A nanobody against a DUF86 domain-containing protein

The target is a DUF86 domain-containing protein from Anaerolineae, and the sequence used here may be just one domain of it.

Target sequence: MNERDKTRLADMLDAARTAVAFTVGRTRESLDSDLMFTFAAVRAIEIVGEAAAQVSQPAREQLNHIPWHNIIGMRNRIVHEYMNVDNDIVWEVLTRNLPFLIRQLEKFNSETDDIEPS

The site is almost entirely helical and mixes charged side chains with nonpolar patches. The binder is a nanobody of 123 residues, numbered sequentially along its chain rather than by an antibody convention.

Starting nanobody: QVQLQESGGGLVQAGSSLRLACAATGSIISSYTVGWYRQAPGKQRGMVAIISPRGFTFYADSVKGRFTISRDNAKNTVYLQMNSLKPEDTATYYCHAFGVGSGDETLKQYSYWGQGTQVTVSS

The two are predicted to dock like this:
């Protein structure tokens, strides 16, 4: 895995963690009533998708538990269907898909830690 | 294990500036997503500004162009520079740190809140 791929994975993890942090103290209904929350969440999701799209095919094969097509397609749905994004889908991304992605990236990092494997 | 202490709040006139600081102890927060949230009486706690470990910033529209979030990892501190303050900015401001711990089979998510600092902006 090259340094460019490592940078993209780090950006994905960083943006995913940030998006999940937006949900603290909030509910699904917050997406309907707080446009600032919704815009921030959608922006963070876009960063995840943009970084994922730049990860090389060999790196995606090394991380084959990550649903790359779904992660990249999620960003594309948000960008291409800008006004049609369902807040139920946004909430599922924030509370299910991104926590799953975080777990997969953290698992990979612990398995390839450049310090003694534990 | 992270303890957050907010400072820099106070009573100021509209148009003034304040700088809030969120100092962390107990662990290094450079790998945490850190944010400022605010809560006015009778309102829900709302996001103001968030900064990721890699420097991505996120702002509520109501504060864009007036507030700037920054981090100083050497001091284990995150700042909120608040310019052109309005009475509507009156609230208790809370610092929030969110982190994910590495593990063999499980991820641990960590969420830490400070006790809050009051900002009051008079007309």
């Amino acid at each position: 895995m090259n340094e460019r791929d490592k940078t993209r994975l780090a950006d994905m993890l960083d943006a995913a963690r940030t998006a999940v942090a937006f949900t603290v103290g909030r509910t699904r209904e917050s997406l309907d009533s707080d446009l600032m929350f919704t815009f921030a969440a959608v922006r963070a999701i876009e960063i995840v998708g943009e970084a994922a799209a730049q990860v090389s095919q060999p790196a995606r094969e090394q991380l084959n538990h990550i649903p790359w097509h779904n992660i990249i397609g999620m960003r594309n749905r948000i960008v291409h269907e800008y006004m049609n994004v369902d807040n139920d889908i946004v909430w599922e991304v924030l509370t299910r898909n991104l926590p799953f992605l975080i777990r997969q990236l953290e698992k990979f990092n612990s398995e390839t830690d450049d310090i003694e494997p534990s | 294990q992270v303890q957050l202490q907010e400072s820099g709040g106070g009573l100021v006139q509209a148009g003034s500036s304040l700088r809030l600081a969120c100092a962390a102890t107990g662990s290094i927060i450079s790998s945490y997503t850190v944010g400022w949230y605010r809560q006015a009486p009778g309102k829900q706690r709302g996001m103001v500004a968030i900064i990721s470990p890699r420097g991505f910033t996120f702002y509520a529209d109501s504060v864009k162009g007036r507030f700037t979030i920054s981090r100083d990892n050497a001091k284990n501190t995150v700042y909120l520079q608040m310019n052109s303050l309005k009475p509507e900015d009156t609230a208790t401001y809370y610092c929030h740190a969110f982190g994910v711990g590495s593990g063999d089979e499980t991820l641990k998510q960590y969420s830490y809140w400070g006790q809050g600092t009051q900002v009051t902006v008079s007309s």

All the structures and outcomes here are computed predictions, and none comes from an experiment.

In the starting model, the binder's CDR2 gathers around target D11 and D14 and reaches across to F22, R43, A44 and I47. CDR1 touches target T18, while CDR3 runs over target R17, V20, A21 and V24 and out to I102, R103 and E106. Each round makes one or more substitutions in the running best and is compared with it.

The first round, V100T in CDR3, is predicted to make the nanobody bind the target far better. The valine packs against target R17 and I102, whereas the threonine hydrogen-bonds to target R17 and E106. Threonine has nearly the same shape, with a hydroxyl in place of one methyl, so the likely benefit is a polar group between two charged neighbours at no cost in space. V100T is carried forward.

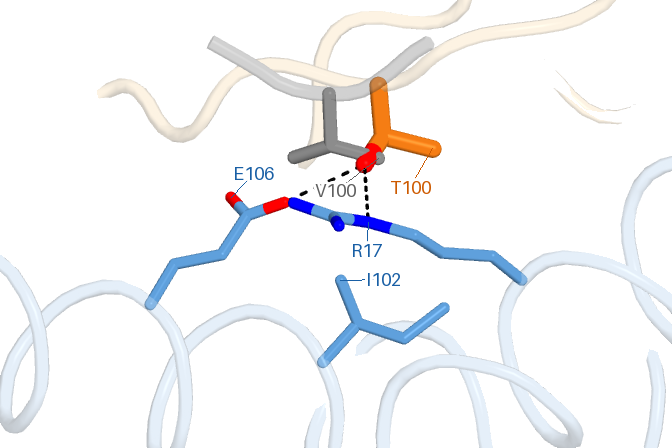
V100T beside target R17, I102 and E106, with the old side chain in gray, the new one in orange and target residues in blue. Each close-up shows one of several predicted models, with close polar atoms joined by dashes; some don't hold up in repeat predictions, and the text doesn't count them.

Should S52T be made in CDR2, recognition of the target is expected to deteriorate sharply. The serine hydrogen-bonds to target D14, but with threonine the complex cannot be modelled reliably. The added methyl may be hard to accommodate, though there are no trustworthy contacts to check that against. The serine stays.

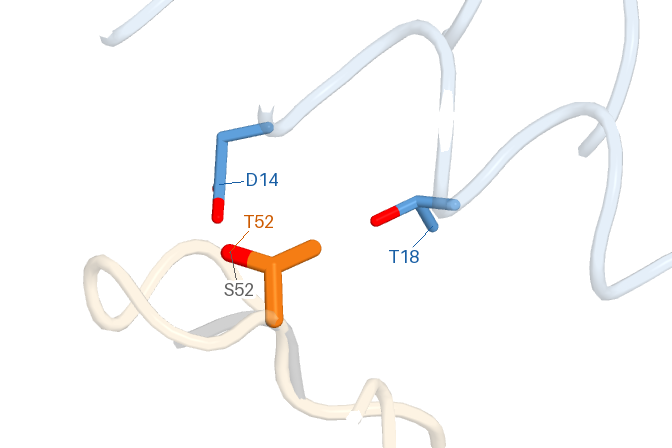
S52T near target D14 and T18, with the variant laid onto the earlier design's pose.

For S52T/T106P, the computed result is a large loss relative to the running best. Binder T106, in CDR3, only grazes target R103 beforehand, and the variant has no dependable placement. Since S52T does as much alone, we learn little about the proline, and neither is kept.

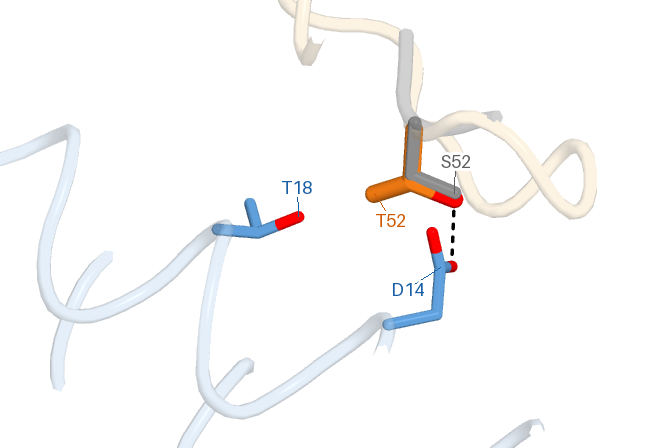
S52T with target D14 and T18.

P53A/G101V makes the nanobody bind better in the prediction. Binder P53 is by now only lightly in touch with target D14, and the alanine makes a backbone hydrogen bond to it. That makes chemical sense, because alanine has the backbone NH that proline lacks. Binder V101 just brushes target E106, as the glycine did, while binder S102 gains packing against target R103. The new hydrogen bond is an attractive explanation, but the substitutions are not tested apart. Both join the running best.

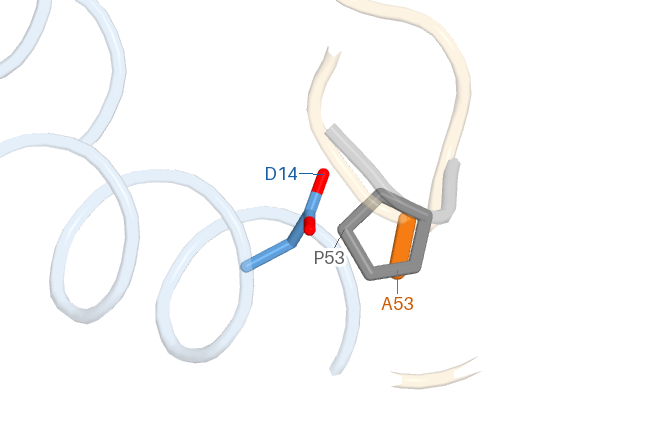
P53A beside target D14.

With A53K/S102R, predicted recognition falls steeply. Beforehand, binder A53 has its backbone bond to target D14, and binder S102 packs against target R103 and E106, bonding to E106 through both backbone and side chain. The variant gives no reliable complex. Two long, positive side chains may crowd these close approaches, but I cannot say which matters more. The pair is dropped.

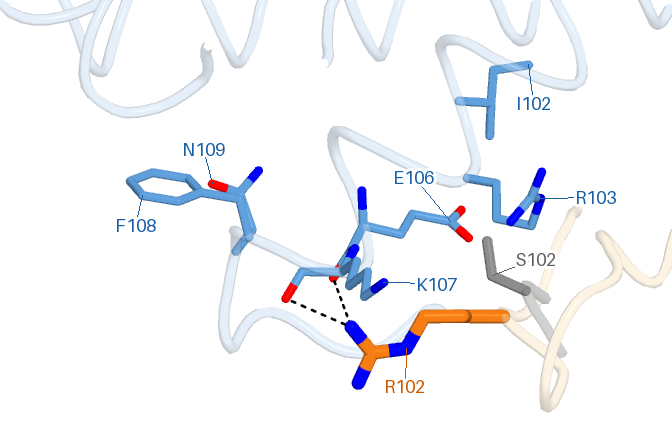
S102R with target I102, R103, E106, K107, F108 and N109.

The T100S/D104N variant comes out far behind the running best in modelled binding. Binder T100's hydrogen bonds to target R17 and E106 fade to glancing contact with serine, and binder position 104 goes from skimming target R103 to having no consistent partner. Perhaps threonine's methyl helps hold the hydroxyl in position, although removing a negative charge near target R103 could also contribute. Neither is retained.

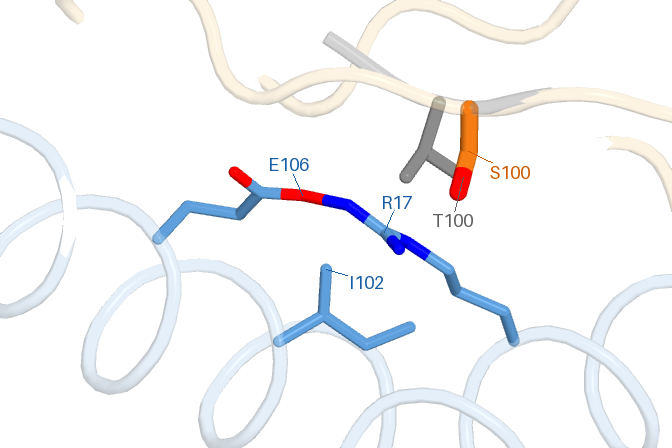
T100S with target R17, I102 and E106.

H96I/S102Q is predicted to make the nanobody bind far worse. The isoleucine packs on target V24 as the histidine did, but the glutamine holds none of the serine's contacts with target R103 and E106. The whole pose shifts: binder S31, Y32 and T33 pick up target R17, while binder T33 leaves target A21 and binder R54 loses its packing on target A10 and D11. A longer side chain at binder position 102 could be responsible, though the isoleucine is not cleared. The running best stands.

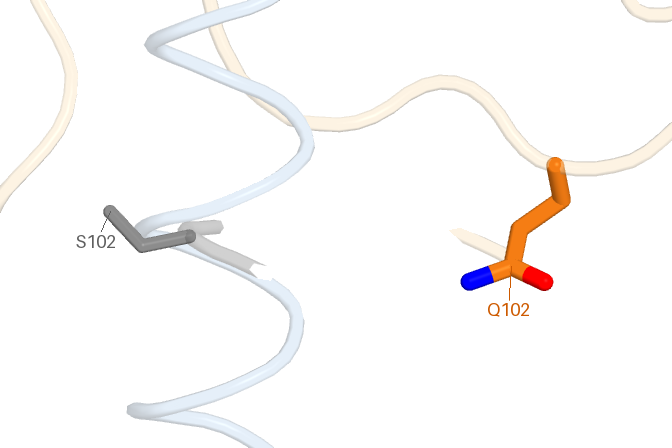
S102Q, with the old binder laid onto the new pose and no target residue close enough to be drawn.

If T106Y/S111T is introduced into CDR3, recognition is expected to deteriorate. The tyrosine is as marginal against target R103 as the threonine it replaces, and binder position 111 goes from grazing target V24 to packing on it. These contacts do not explain the loss, and the pair is set aside.

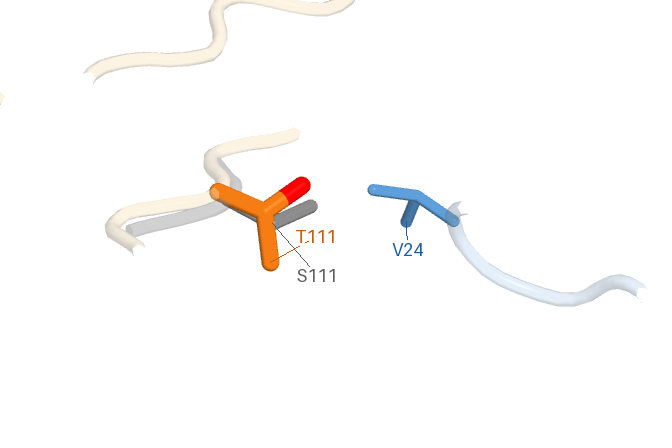
S111T beside target V24.

For R54G/F58T, the calculation gives a heavy loss against the running best. Binder R54 packs along target A10, D11 and D14 and forms a salt bridge with D11; glycine keeps only the backbone bond to D14. Binder F58 lies against target T18, F22, A40, R43, A44 and I47, of which threonine scarcely reaches F22 and A40. Binder T33 also loses its hydrogen bond to target T18, and binder F56 its packing on target D11. Both substitutions strip out substantial interactions, so either could account for the result, and both are discarded.

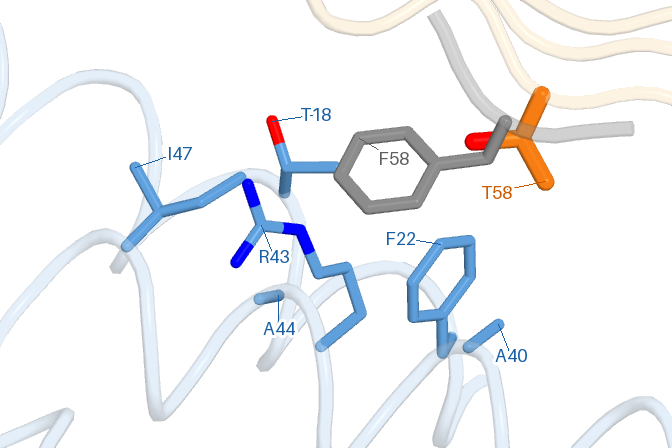
F58T with target T18, F22, A40, R43, A44 and I47.

S52T, now in the background containing P53A/G101V, makes predicted binding far worse. This time there is a pose to inspect. The threonine keeps the hydrogen bond to target D14 and adds packing on D14 and T18, but binder T33 loses contact with target A21. I suspect the methyl wedges against the helix and disturbs the neighbouring fit. Serine is retained.

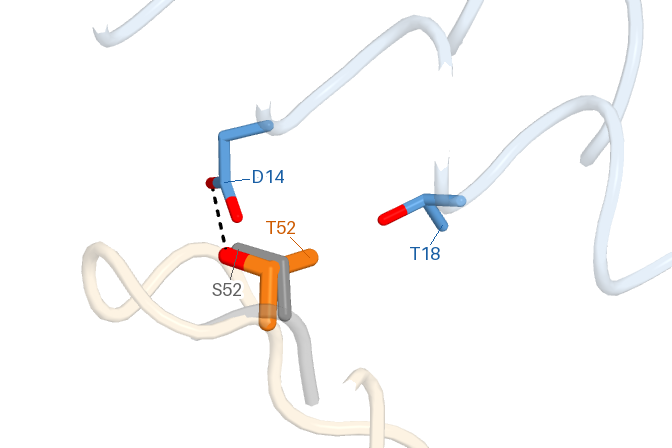
S52T next to target D14 and T18.

Should T100E/L107G be made, recognition is predicted to decline greatly. Binder T100 bonds to target R17 and E106, and binder L107 packs on target P99, I102 and R103, whereas the variant cannot be placed with confidence. Glutamate would bring a negative charge near target E106 and glycine would remove a hydrophobic contact, so both are plausible causes. Neither goes forward.

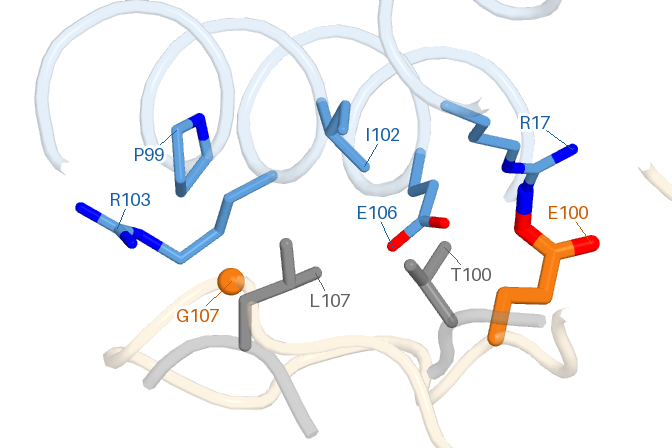
L107G and T100E with target R17, P99, I102, R103 and E106.

The F58Y variant shows a computed loss relative to the running best. The ring still packs on target T18, F22, R43 and A44, but no longer on A40 or I47, and binder F56 comes away from target D11. The added hydroxyl gains no hydrogen bond and probably nudges the ring out of a largely nonpolar seat. Phenylalanine stays.

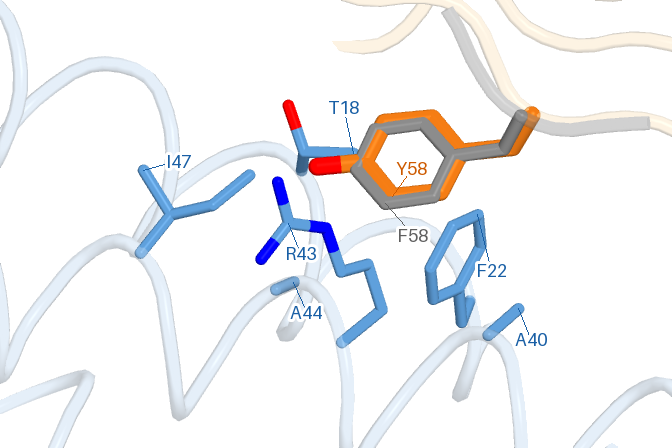
F58Y with target T18, F22, A40, R43, A44 and I47.

S102A is predicted to make the nanobody bind better. Alanine gives up the side-chain hydrogen bond to target E106 but keeps the backbone bond and the packing on target R103 and E106. Binder D104 also gains a backbone hydrogen bond to target K107. Taken with the arginine and glutamine variants, this suggests that the position needs smallness more than a hydroxyl, letting the loop settle against the helix. S102A is carried forward.

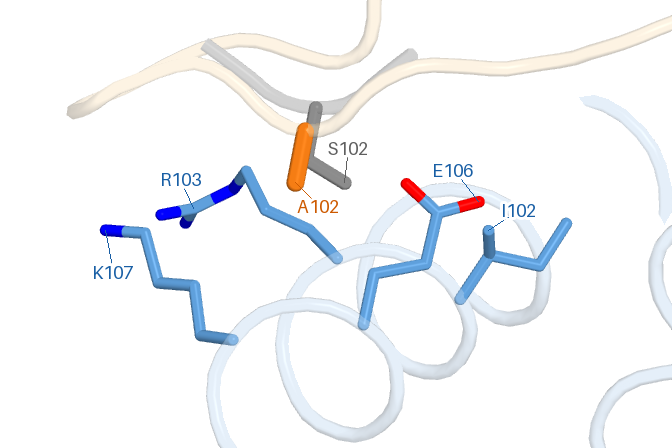
S102A with target I102, R103, E106 and K107.

With T33S in CDR1, recognition is expected to continue essentially unaltered. Serine keeps the hydrogen bond to target T18 but loses the packing on T18 and A21. Elsewhere, binder T57 gains a backbone bond to target R43 and binder T100 engages target R17 more closely, while binder M47, H96 and F98 lose packing on target F22, V24 and V20, respectively. These changes seem to cancel, and the running best keeps its threonine.

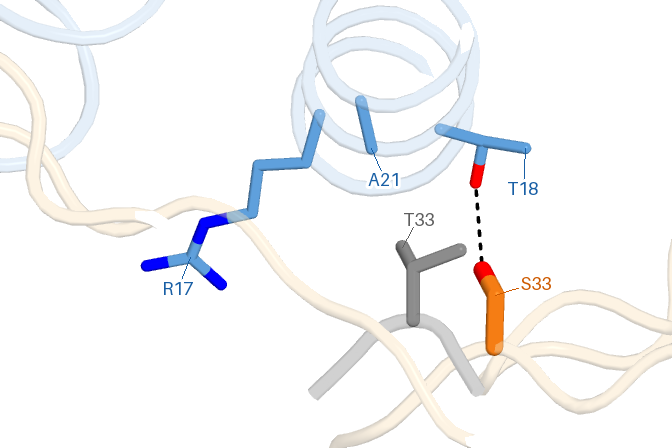
T33S with target R17, T18 and A21.

Repeating S52T with S102A in place gives a large predicted loss against the running best. Again the threonine bonds to target D14 and packs on D14 and T18, and again binder T33 loses target A21. Binder M47 also loses target F22, and binder F56 loses target I47. Extra local contact apparently comes at the expense of the wider fit, so it is not adopted.

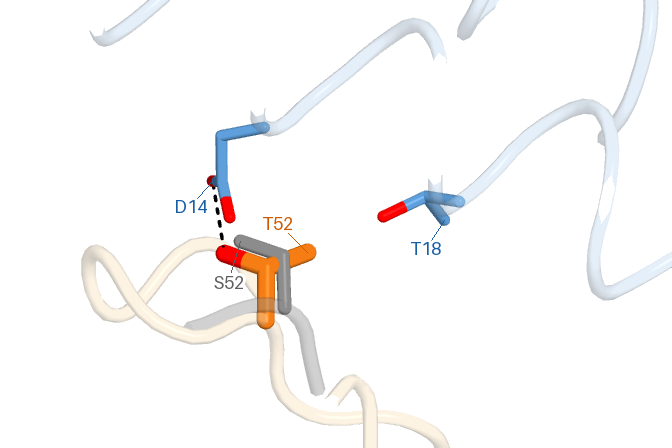
S52T alongside target D14 and T18.

S52E makes the nanobody bind far worse in the model. Where serine hydrogen-bonds to target D14, glutamate yields no credible pose. It is bigger than serine, as threonine is, and would also put a negative charge beside target D11 and D14. Crowding and repulsion are both likely, and serine remains.

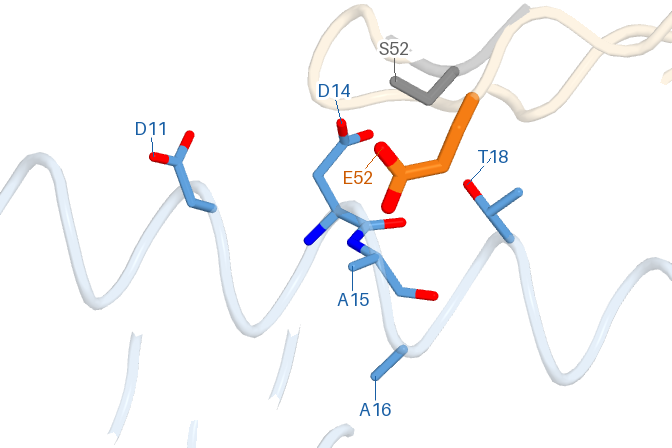
S52E with target D11, D14, A15, A16 and T18, the variant laid onto the earlier design's pose.

If T100N/L107R is made, predicted recognition deteriorates severely. Without a reliable complex, there is no sign that asparagine can reproduce binder T100's bonds to target R17 and E106, or arginine binder L107's packing on target P99, I102 and R103. The altered shape at 100 and a positive charge near target R103 are both suspects. The pair is left behind.

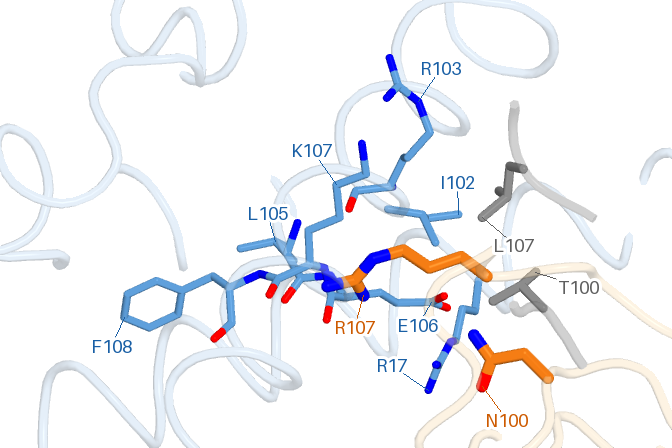
L107R and T100N with target R17, I102, R103, L105, E106, K107 and F108, the variant laid onto the earlier design's pose.

For R54K/L107W, computed binding falls far short of the running best. Binder R54's salt bridge to target D11 and binder L107's packing around target I102 give way to a complex too uncertain to interpret. Lysine keeps the charge but lacks arginine's broad hydrogen-bonding head, and tryptophan is much bulkier than leucine. Their effects cannot be separated, and neither is kept.

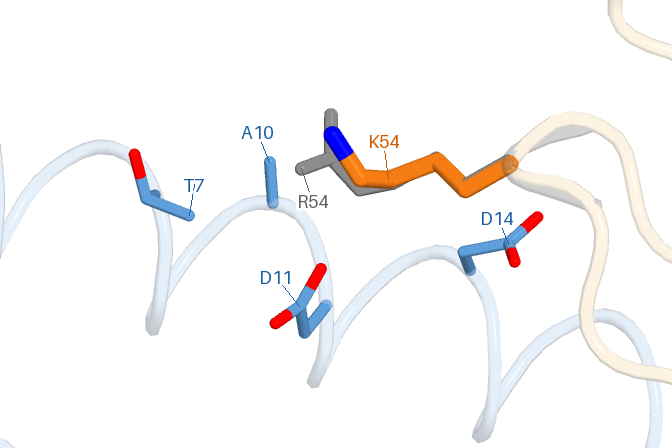
R54K with target T7, A10, D11 and D14.

The best design overall carries P53A/V100T/G101V/S102A. It is predicted to bind far better than the starting nanobody, and its interface is modelled with confidence.

Final nanobody: QVQLQESGGGLVQAGSSLRLACAATGSIISSYTVGWYRQAPGKQRGMVAIISARGFTFYADSVKGRFTISRDNAKNTVYLQMNSLKPEDTATYYCHAFGTVAGDETLKQYSYWGQGTQVTVSS

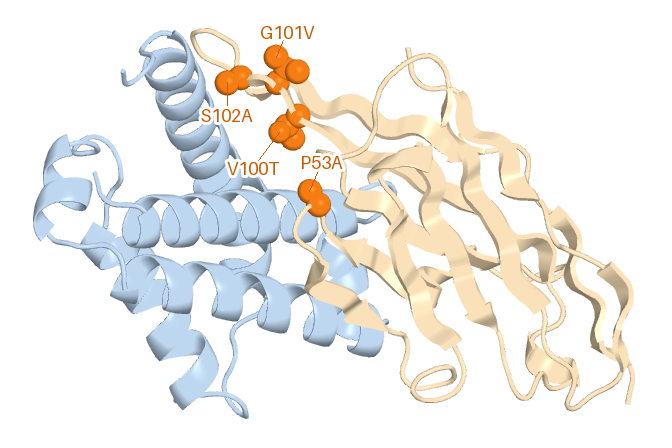
The whole final complex, with the target in pale blue, the binder in pale orange and side chains that differ from the start as orange spheres.

What the predictions favor against this target is a close fit of small residues beside a few larger anchors. At target D11 and D14, they favor binder serine at 52, a backbone free to hydrogen-bond at 53 and arginine at 54, though the last two rest on paired substitutions. The patch around target F22, A40 and A44 prefers phenylalanine to tyrosine at binder 58, and target T18 accepts either threonine or serine at binder 33.

In CDR3, the clearest preference is threonine at binder 100, bridging target R17 and E106. Alanine is favored at binder 102, against target R103 and E106. Leucine at binder 107 covers target P99, I102 and R103 and is worth keeping, although it is only ever replaced alongside another residue.

The predictions argue against anything larger than serine at binder 52, against a hydroxyl on the ring at 58 and, less certainly, against long side chains at 53 and 102 or trimming the anchors at 54 and 58. An added contact is worth judging by what it does to the rest of the interface.